# Mutational analysis of a nanobody against a Serratia DUF1330 protein

A surface that mixes acidic side chains, nonpolar patches and exposed backbone poses a chemical problem: a binder must cover the nonpolar groups while compensating the polar ones for the water they lose. The site examined here, on a DUF1330 domain-containing protein from Serratia, presents such a mixture across helices, strands and a loop. All structures and changes in binding are computational predictions, and none is confirmed by experiment.

Target sequence: MTAYVIFIREKTLDQSEMDIYAEKITSTLPNVPIQMLSAYSRLEVFEGETPEGVVLFSFPTLEDAKVWYYSEAYQSVVKHRHAGATYRGFVVEGVT

Starting nanobody (VHH): EVQLVESGGGLVQAGGSLRLSCVASGINIDDHGMAWYRQPPGNERDWVATITPQGTNYADSVKGRFTVSRDNAKNTLYLQMNSLEPEDTATYYCWDDMHLIWGQGTLVTVSS

Computed backbone of the complex, before any changes:
Amino acid sequence: MTAYVIFIREKTLDQSEMDIYAEKITSTLPNVPIQMLSAYSRLEVFEGETPEGVVLFSFPTLEDAKVWYYSEAYQSVVKHRHAGATYRGFVVEGVT
Amino acid sequence: EVQLVESGGGLVQAGGSLRLSCVASGINIDDHGMAWYRQPPGNERDWVATITPQGTNYADSVKGRFTVSRDNAKNTLYLQMNSLEPEDTATYYCWDDMHLIWGQGTLVTVSS
Repeated sequence: MTAYVIFIREKTLDQSEMDIYAEKITSTLPNVPIQMLSAYSRLEVFEGETPEGVVLFSFPTLEDAKVWYYSEAYQSVVKHRHAGATYRGFVVEGVT
Repeated sequence: EVQLVESGGGLVQAGGSLRLSCVASGINIDDHGMAWYRQPPGNERDWVATITPQGTNYADSVKGRFTVSRDNAKNTLYLQMNSLEPEDTATYYCWDDMHLIWGQGTLVTVSS
């Protein structure tokens, strides 16, 4: 089943940490079966607070998403994203 | 082939202006976040400006002097840089949030 990862950027706290994350994130992607679906694209709020932006991407399976997220490569970089901005992040399994 | 190619860098005197271009190939850039970054010699890469469908945002150090824009018909991102200072000397990079790619960079040197 396709897995969908959603990162909701709520509030930037430290832009210099986000800069480090942006510089380093590309190194986590070689041989990762990630498909970007939306990246700070137009959004309309139906309910709740307006986020700064949303990133949506998919993997062929839930296990693929977890392998990437918990990989040494990503985990060495994710601390900069966590220091740089508050997010809500989760993965959901699709039906197909 | 998917790529971002920056151009328009060069040597300019303090107080001068330059316009940088980032031409995208094999992808569209008009429906998601794009950004300019810069890397001063011997330093880390710093965010300069972001453009999304919702608007633009700038680093404090460049507000009022730099303007990011895009021309969707030409699939090109621009950075208009006015009132340049020696501290603006850097290699400038285009970044695509959707495709997670960097351009090769274009060097801007601001002389006093």

Numbering is sequential along each chain and follows no antibody scheme. The starting design, which has no reliable bound pose, is the initial running best.

## Variant 1: P53F, D97Q and L100N

In comparison to the running best, the binder carrying P53F, D97Q and L100N shows a predicted loss of affinity. CDR2 gains an aromatic ring, while CDR3 exchanges an acid and a hydrophobe for amides. Neither design docks reliably, so contacts cannot explain the loss.

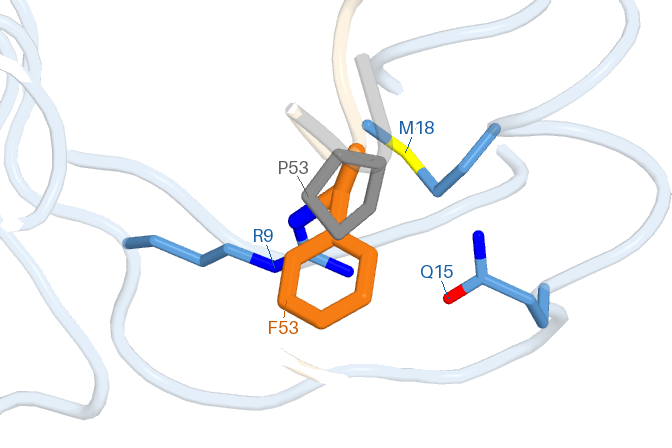
P53F near target Arg9, Gln15 and Met18 (blue), with the old side chain (gray) overlaid on the pose of the new (orange). Here and below, any dashes link polar atoms that lie close in one sampled model; the discussion ignores those that don't recur across predictions.

## Variant 2: W95M

Once W95M is introduced, the nanobody is predicted to bind more weakly. A flexible thioether replaces the broad indole in CDR3, possibly removing useful packing surface, although the pose remains uncertain.

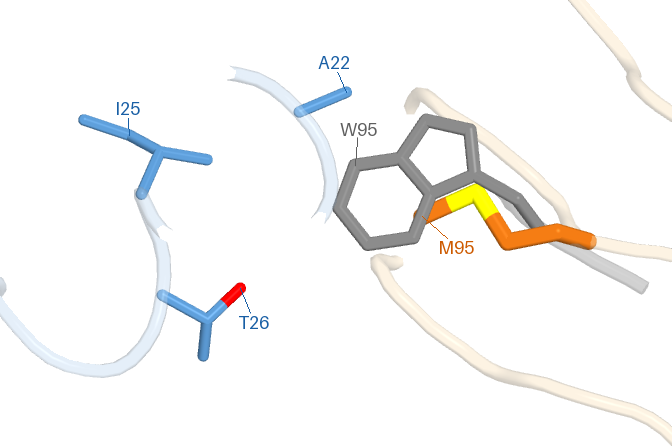
W95M with target Ala22, Ile25 and Thr26.

## Variant 3: H32Y and M98H

H32Y with M98H appears detrimental to modelled binding. CDR1 receives a larger ring and CDR3 a more polar side chain, but no dependable interface emerges.

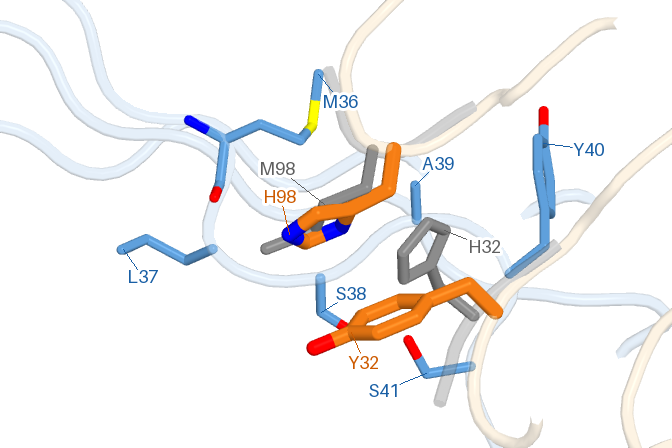
H32Y and M98H with target Met36 through Ser41.

## Variant 4: D31L, T52A and D97V

Relative to the running best, the D31L, T52A and D97V variant loses computed affinity. Removing two carboxylates and a hydroxyl makes the CDRs less polar without settling the binder on the target.

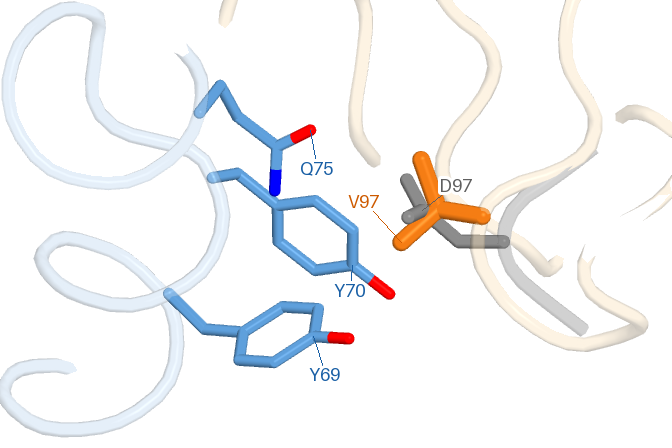
D97V near target Tyr69, Tyr70 and Gln75, with the old binder overlaid on the new pose.

## Variant 5: T52L and Q54W

Once T52L and Q54W are introduced, predicted binding weakens. Both put bulky hydrophobes in place of polar CDR2 residues, and the binding orientation stays unresolved.

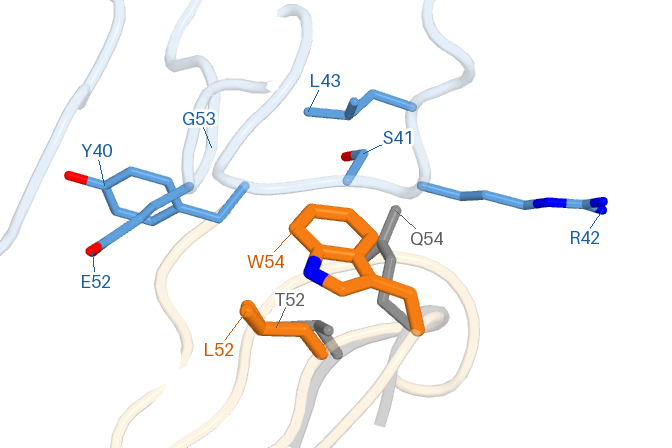
T52L and Q54W with target Tyr40 through Leu43, Glu52 and Gly53.

## Variant 6: G33S

G33S appears beneficial to predicted binding. The nanobody now adopts a well-defined pose, in which Ser33 of CDR1 forms a backbone-to-backbone hydrogen bond with target Ala39 and rests against target Ala39 and Tyr40. Since that bond does not use the hydroxyl, serine may help by adding a little packing or restraining the loop. G33S is carried forward.

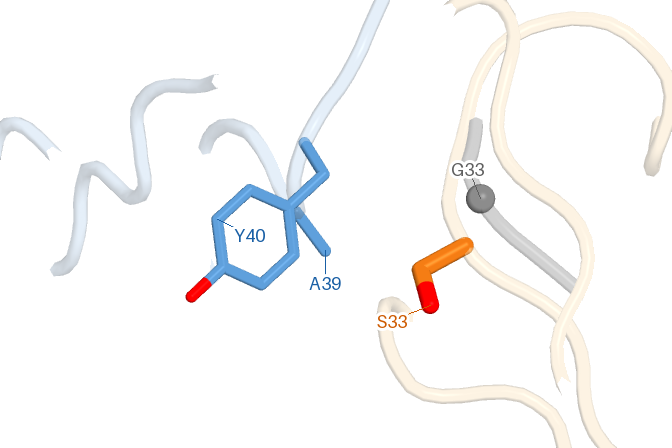
G33S with target Ala39 and Tyr40.

## Variant 7: D97Y and M98F

Compared with the running best, the binder carrying D97Y and M98F shows a large predicted loss of affinity. Beforehand, binder Asp97 grazes target Met36 and Ala39, and binder Met98 lies along target Met36, Leu37 and Ser38. With two adjacent rings in their place, the pose becomes unreliable, though neither mutation can be blamed alone.

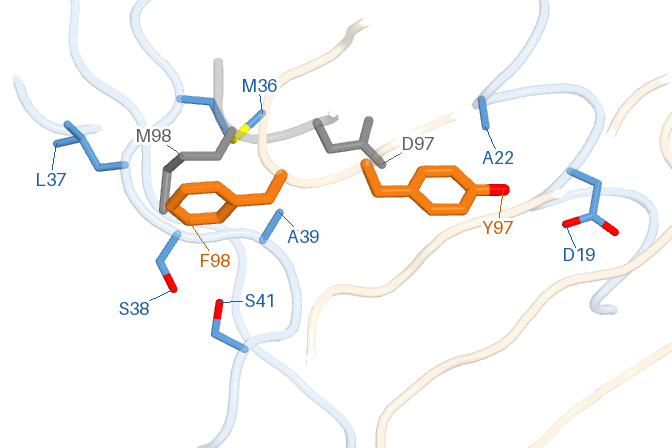
D97Y and M98F with target Met36 through Ala39.

## Variant 8: Q54Y and M98F

With Q54Y and M98F in place, the nanobody is expected to bind far more weakly. Binder Gln54 initially hydrogen-bonds to the backbone of target Ser41, whereas the variant cannot be placed with confidence. M98F is shared with variant 7, suggesting that a rigid ring fits the target strand less well than pliable methionine.

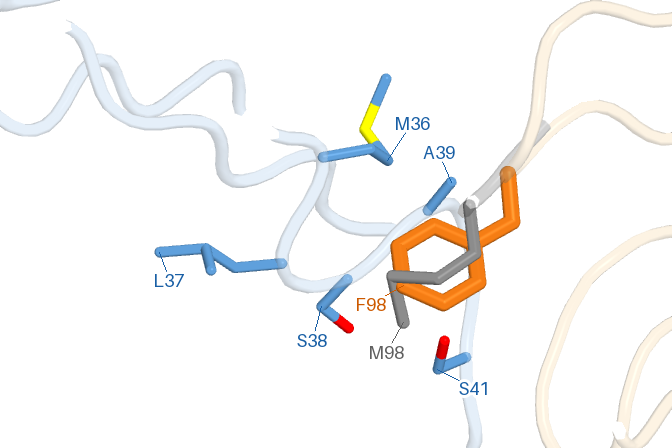
M98F with target Met36 through Ala39 and Ser41.

## Variant 9: I29V, S33G and Q54Y

Together, I29V, S33G and Q54Y appear beneficial to computed binding. Binder Tyr54 gives up glutamine's hydrogen bond to target Ser41, but packs against target Ser41, Leu43 and Glu52 and hydrogen-bonds to the backbone of the last. The restored Gly33 pairs its backbone with those of target Ala39 and Tyr40, while binder residue 29 makes no persistent contact in either form.

The framework also shifts. Binder Tyr37 trades a hydrogen bond to the backbone of target Ala22 for packing against target Asp19, which binder Trp47 relinquishes. Binder Arg45 gains a salt bridge with target Glu23, and binder Asp46 moves from near that acid to near target Asp19, another like charge.

Tyrosine's broader footprint is a plausible contributor, but its effect is not isolated. The running best becomes the starting sequence plus I29V and Q54Y.

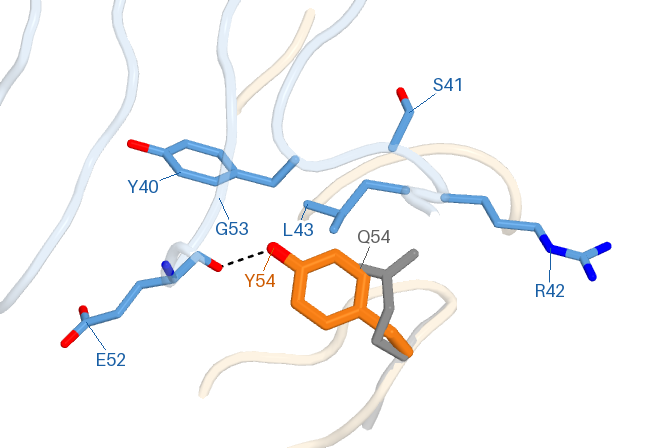
Q54Y near target Ser41, Leu43 and Glu52, with the old binder overlaid on the new pose.

## Variant 10: L100S and I101Y

Against the running best, the L100S and I101Y variant shows a large drop in predicted affinity. Binder Leu100 originally meets target Leu29, while binder Ile101 has no regular partner. The variant lacks a clear pose, perhaps partly because small, polar serine cannot reproduce the leucine pairing.

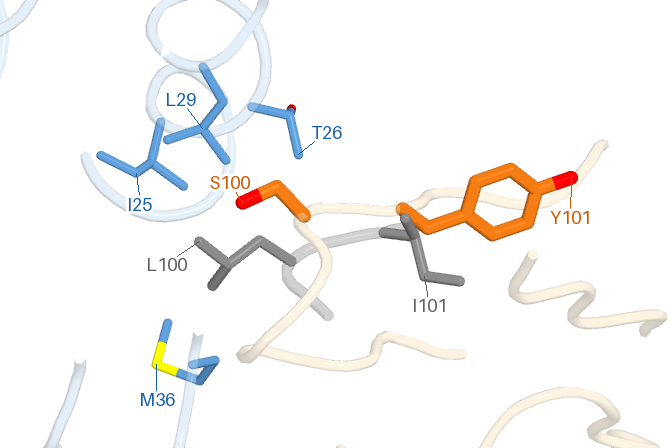
L100S and I101Y overlaid on the earlier pose, near target Ile25, Thr26, Leu29 and Met36.

## Variant 11: P53L, Y54L and L100M

Once P53L, Y54L and L100M are introduced, modelled binding becomes much weaker. In the running best, Pro53 sits against target Ser41 and Arg42. The mutations remove its conformational constraint and the hydrogen-bonding ring of binder Tyr54, and reshape the partner of target Leu29. No credible pose remains, and any of these changes could contribute.

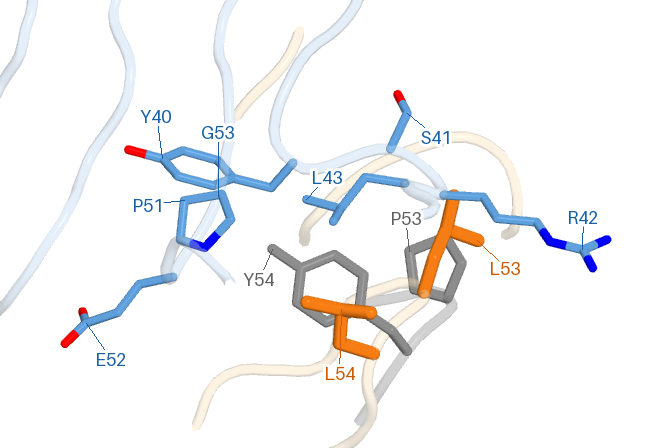
P53L and Y54L overlaid on the earlier pose, near target Ser41, Arg42, Leu43 and Glu52.

## Variant 12: N57K

N57K appears strongly detrimental to predicted binding. Asn57 in CDR2 has no lasting contact, whereas Lys57 forms a salt bridge with target Glu52. The contacts do not explain the loss, and a new charge pair evidently does not guarantee improvement.

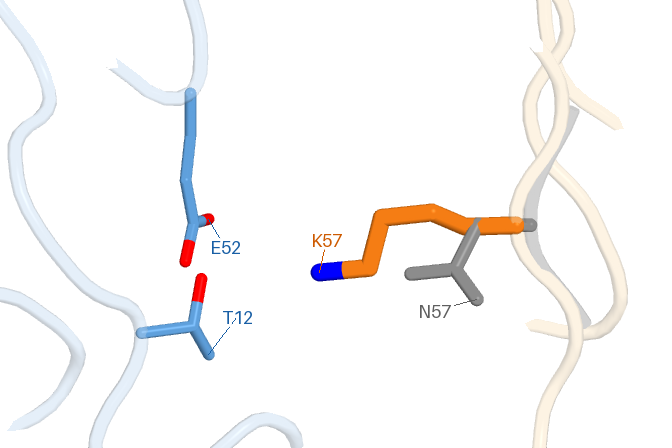
N57K with target Thr12 and Glu52.

## Variant 13: N57K and D97Y

In comparison to the running best, the binder carrying N57K and D97Y shows a predicted gain in affinity. Binder Lys57 again pairs with target Glu52, and binder Tyr97 lies against target Tyr40, as the aspartate does before it.

Only D97Y separates this design from variant 12, so it is favorable in the presence of Lys57. A neutral ring probably packs better against the target tyrosine, and costs less to desolvate, than a carboxylate. Whether the lysine itself helps here is unknown. Both mutations join I29V and Q54Y in the running best.

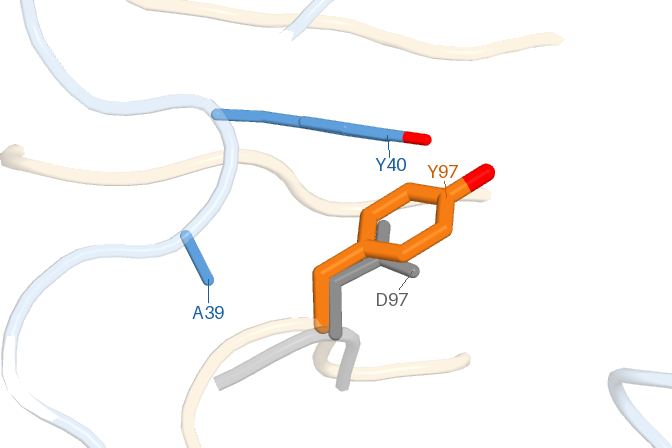
D97Y with target Ala39 and Tyr40.

## Variant 14: Y54Q, Y97D and M98V

After Y54Q, Y97D and M98V are introduced, the nanobody is predicted to be a far weaker binder. It loses both tyrosines that contact the target loop, and a short, branched valine replaces the methionine spanning target Met36 through Ala39. This combined loss of surface may explain why the pose is no longer defined.

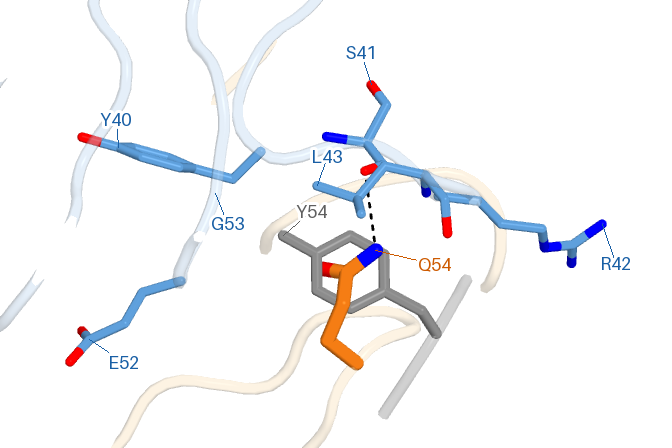
Y54Q with target Ser41, Leu43 and Glu52.

## Variant 15: D31E, Y54Q and Y97F

The combination of D31E, Y54Q and Y97F appears highly detrimental to computed binding, and docking becomes uncertain. Binder Asp31 bonds to target Ser41 through its backbone, which glutamate retains, and Phe97 still offers a ring to target Tyr40. Suspicion therefore falls on Y54Q, the least conservative mutation, without excluding the others.

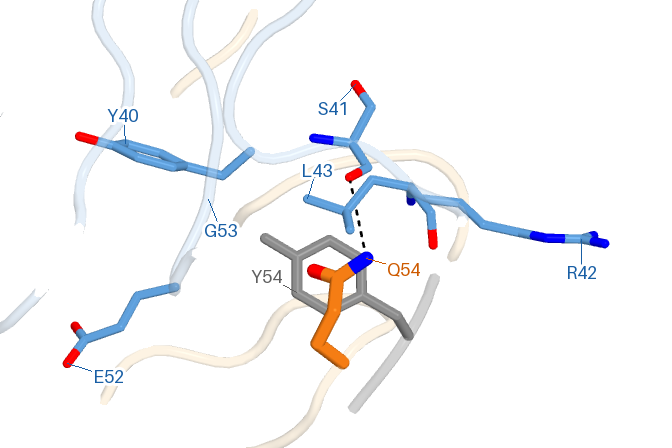
Y54Q with target Tyr40 through Leu43 and Glu52.

## Variant 16: H32Y, Y54Q and L100M

Relative to the running best, the H32Y, Y54Q and L100M variant shows a steep loss of modelled affinity. Binder His32 only brushes target Ala39 through Ser41, while binder Tyr54 and Leu100 supply packing. Again no trustworthy pose results. The recurrence of Y54Q points to the tyrosine's importance, although H32Y and L100M also occur in earlier losses.

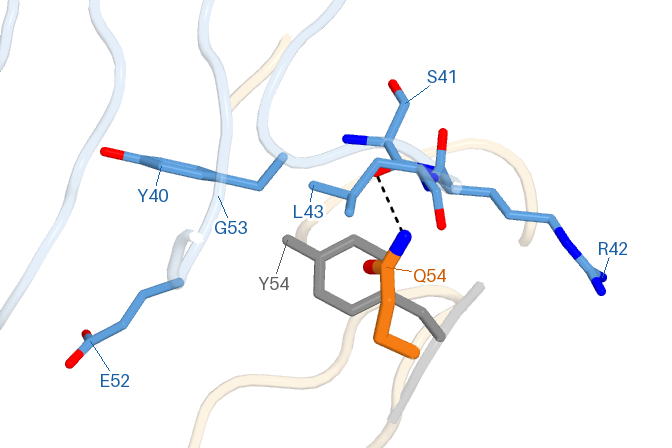
Y54Q beside target Ser41, Arg42, Leu43 and Glu52.

## Variant 17: P53W

Once P53W is introduced, the nanobody is expected to bind much more weakly. Compact proline fits against target Ser41 and Arg42, whereas tryptophan yields no secure pose. The indole may be too large, or CDR2 may rely on proline to orient the neighboring Tyr54.

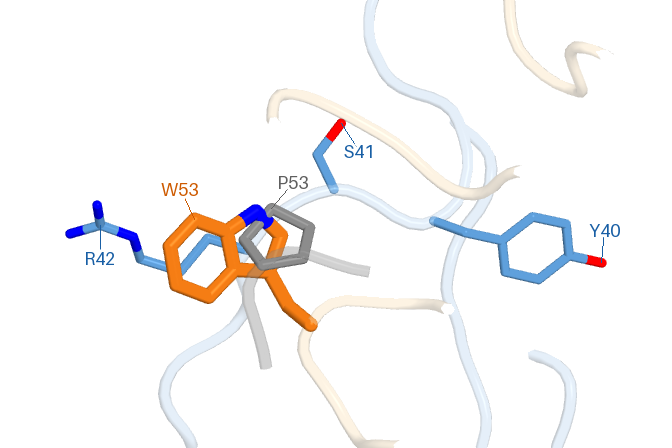
P53W with target Tyr40, Ser41 and Arg42.

## Variant 18: G33W, K57H and Y97V

G33W, K57H and Y97V together appear severely detrimental to predicted binding, leaving the pose indeterminate. Tryptophan probably crowds the backbone pairing with target Ala39 and Tyr40. Mostly neutral histidine is also a poorer charge partner for target Glu52, and valine offers target Tyr40 no ring. These effects cannot be separated.

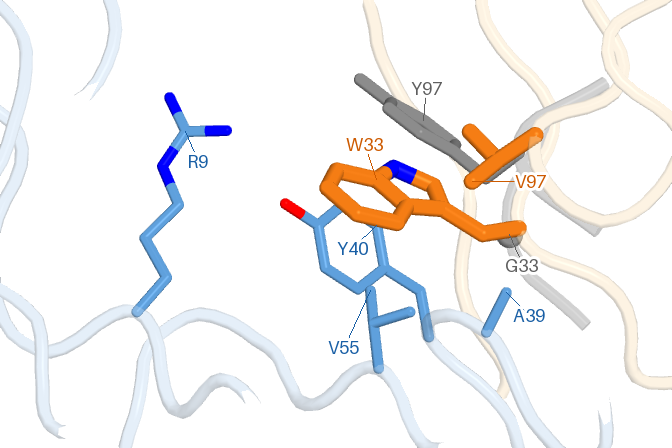
G33W and Y97V overlaid on the earlier pose, near target Arg9, Ala39, Tyr40 and Val55.

## Final design: I29V, Q54Y, N57K and D97Y

Variant 13 is the overall best, with a confidently modelled interface and far better predicted binding than the starting design.

Final sequence: EVQLVESGGGLVQAGGSLRLSCVASGINVDDHGMAWYRQPPGNERDWVATITPYGTKYADSVKGRFTVSRDNAKNTLYLQMNSLEPEDTATYYCWDYMHLIWGQGTLVTVSS

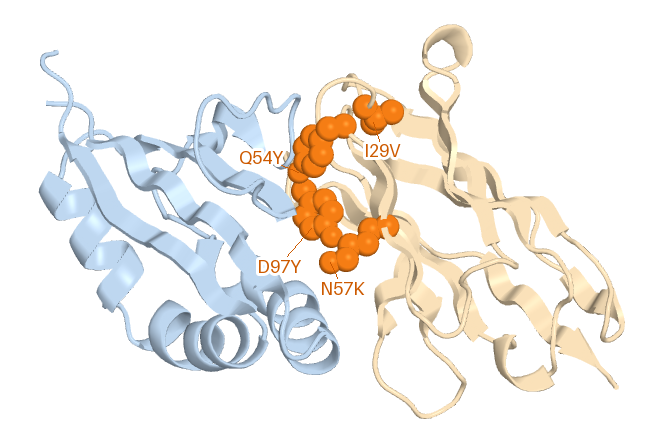
The final complex, with the target pale blue, the binder pale orange and the side chains of I29V, Q54Y, N57K and D97Y as orange spheres.

The predictions favor a binder that combines backbone hydrogen bonding with aromatic packing around target Ala39 through Leu43. They favor a small residue, glycine or serine, at binder position 33, proline at 53, and tyrosine at 54, where it both packs and reaches the backbone of target Glu52. Tyrosine is preferred to aspartate at binder position 97, at least alongside Lys57, and joins binder Thr52 against target Tyr40.

Nonpolar CDR3 side chains extend the modelled interface: Trp95 meets target Ile25, flexible Met98 follows the target strand, and Leu100 meets target Leu29. Framework Tyr37, Trp47 and Trp102 cover the target's helical surface, where binder Arg45 pairs with target Glu23.

The predictions disfavor tryptophan at binder position 53, and Lys57 while Asp97 remains. Less directly, because the evidence comes from combined mutations, they argue against bulk at binder position 33 and against replacing binder Tyr54, Met98 or Leu100.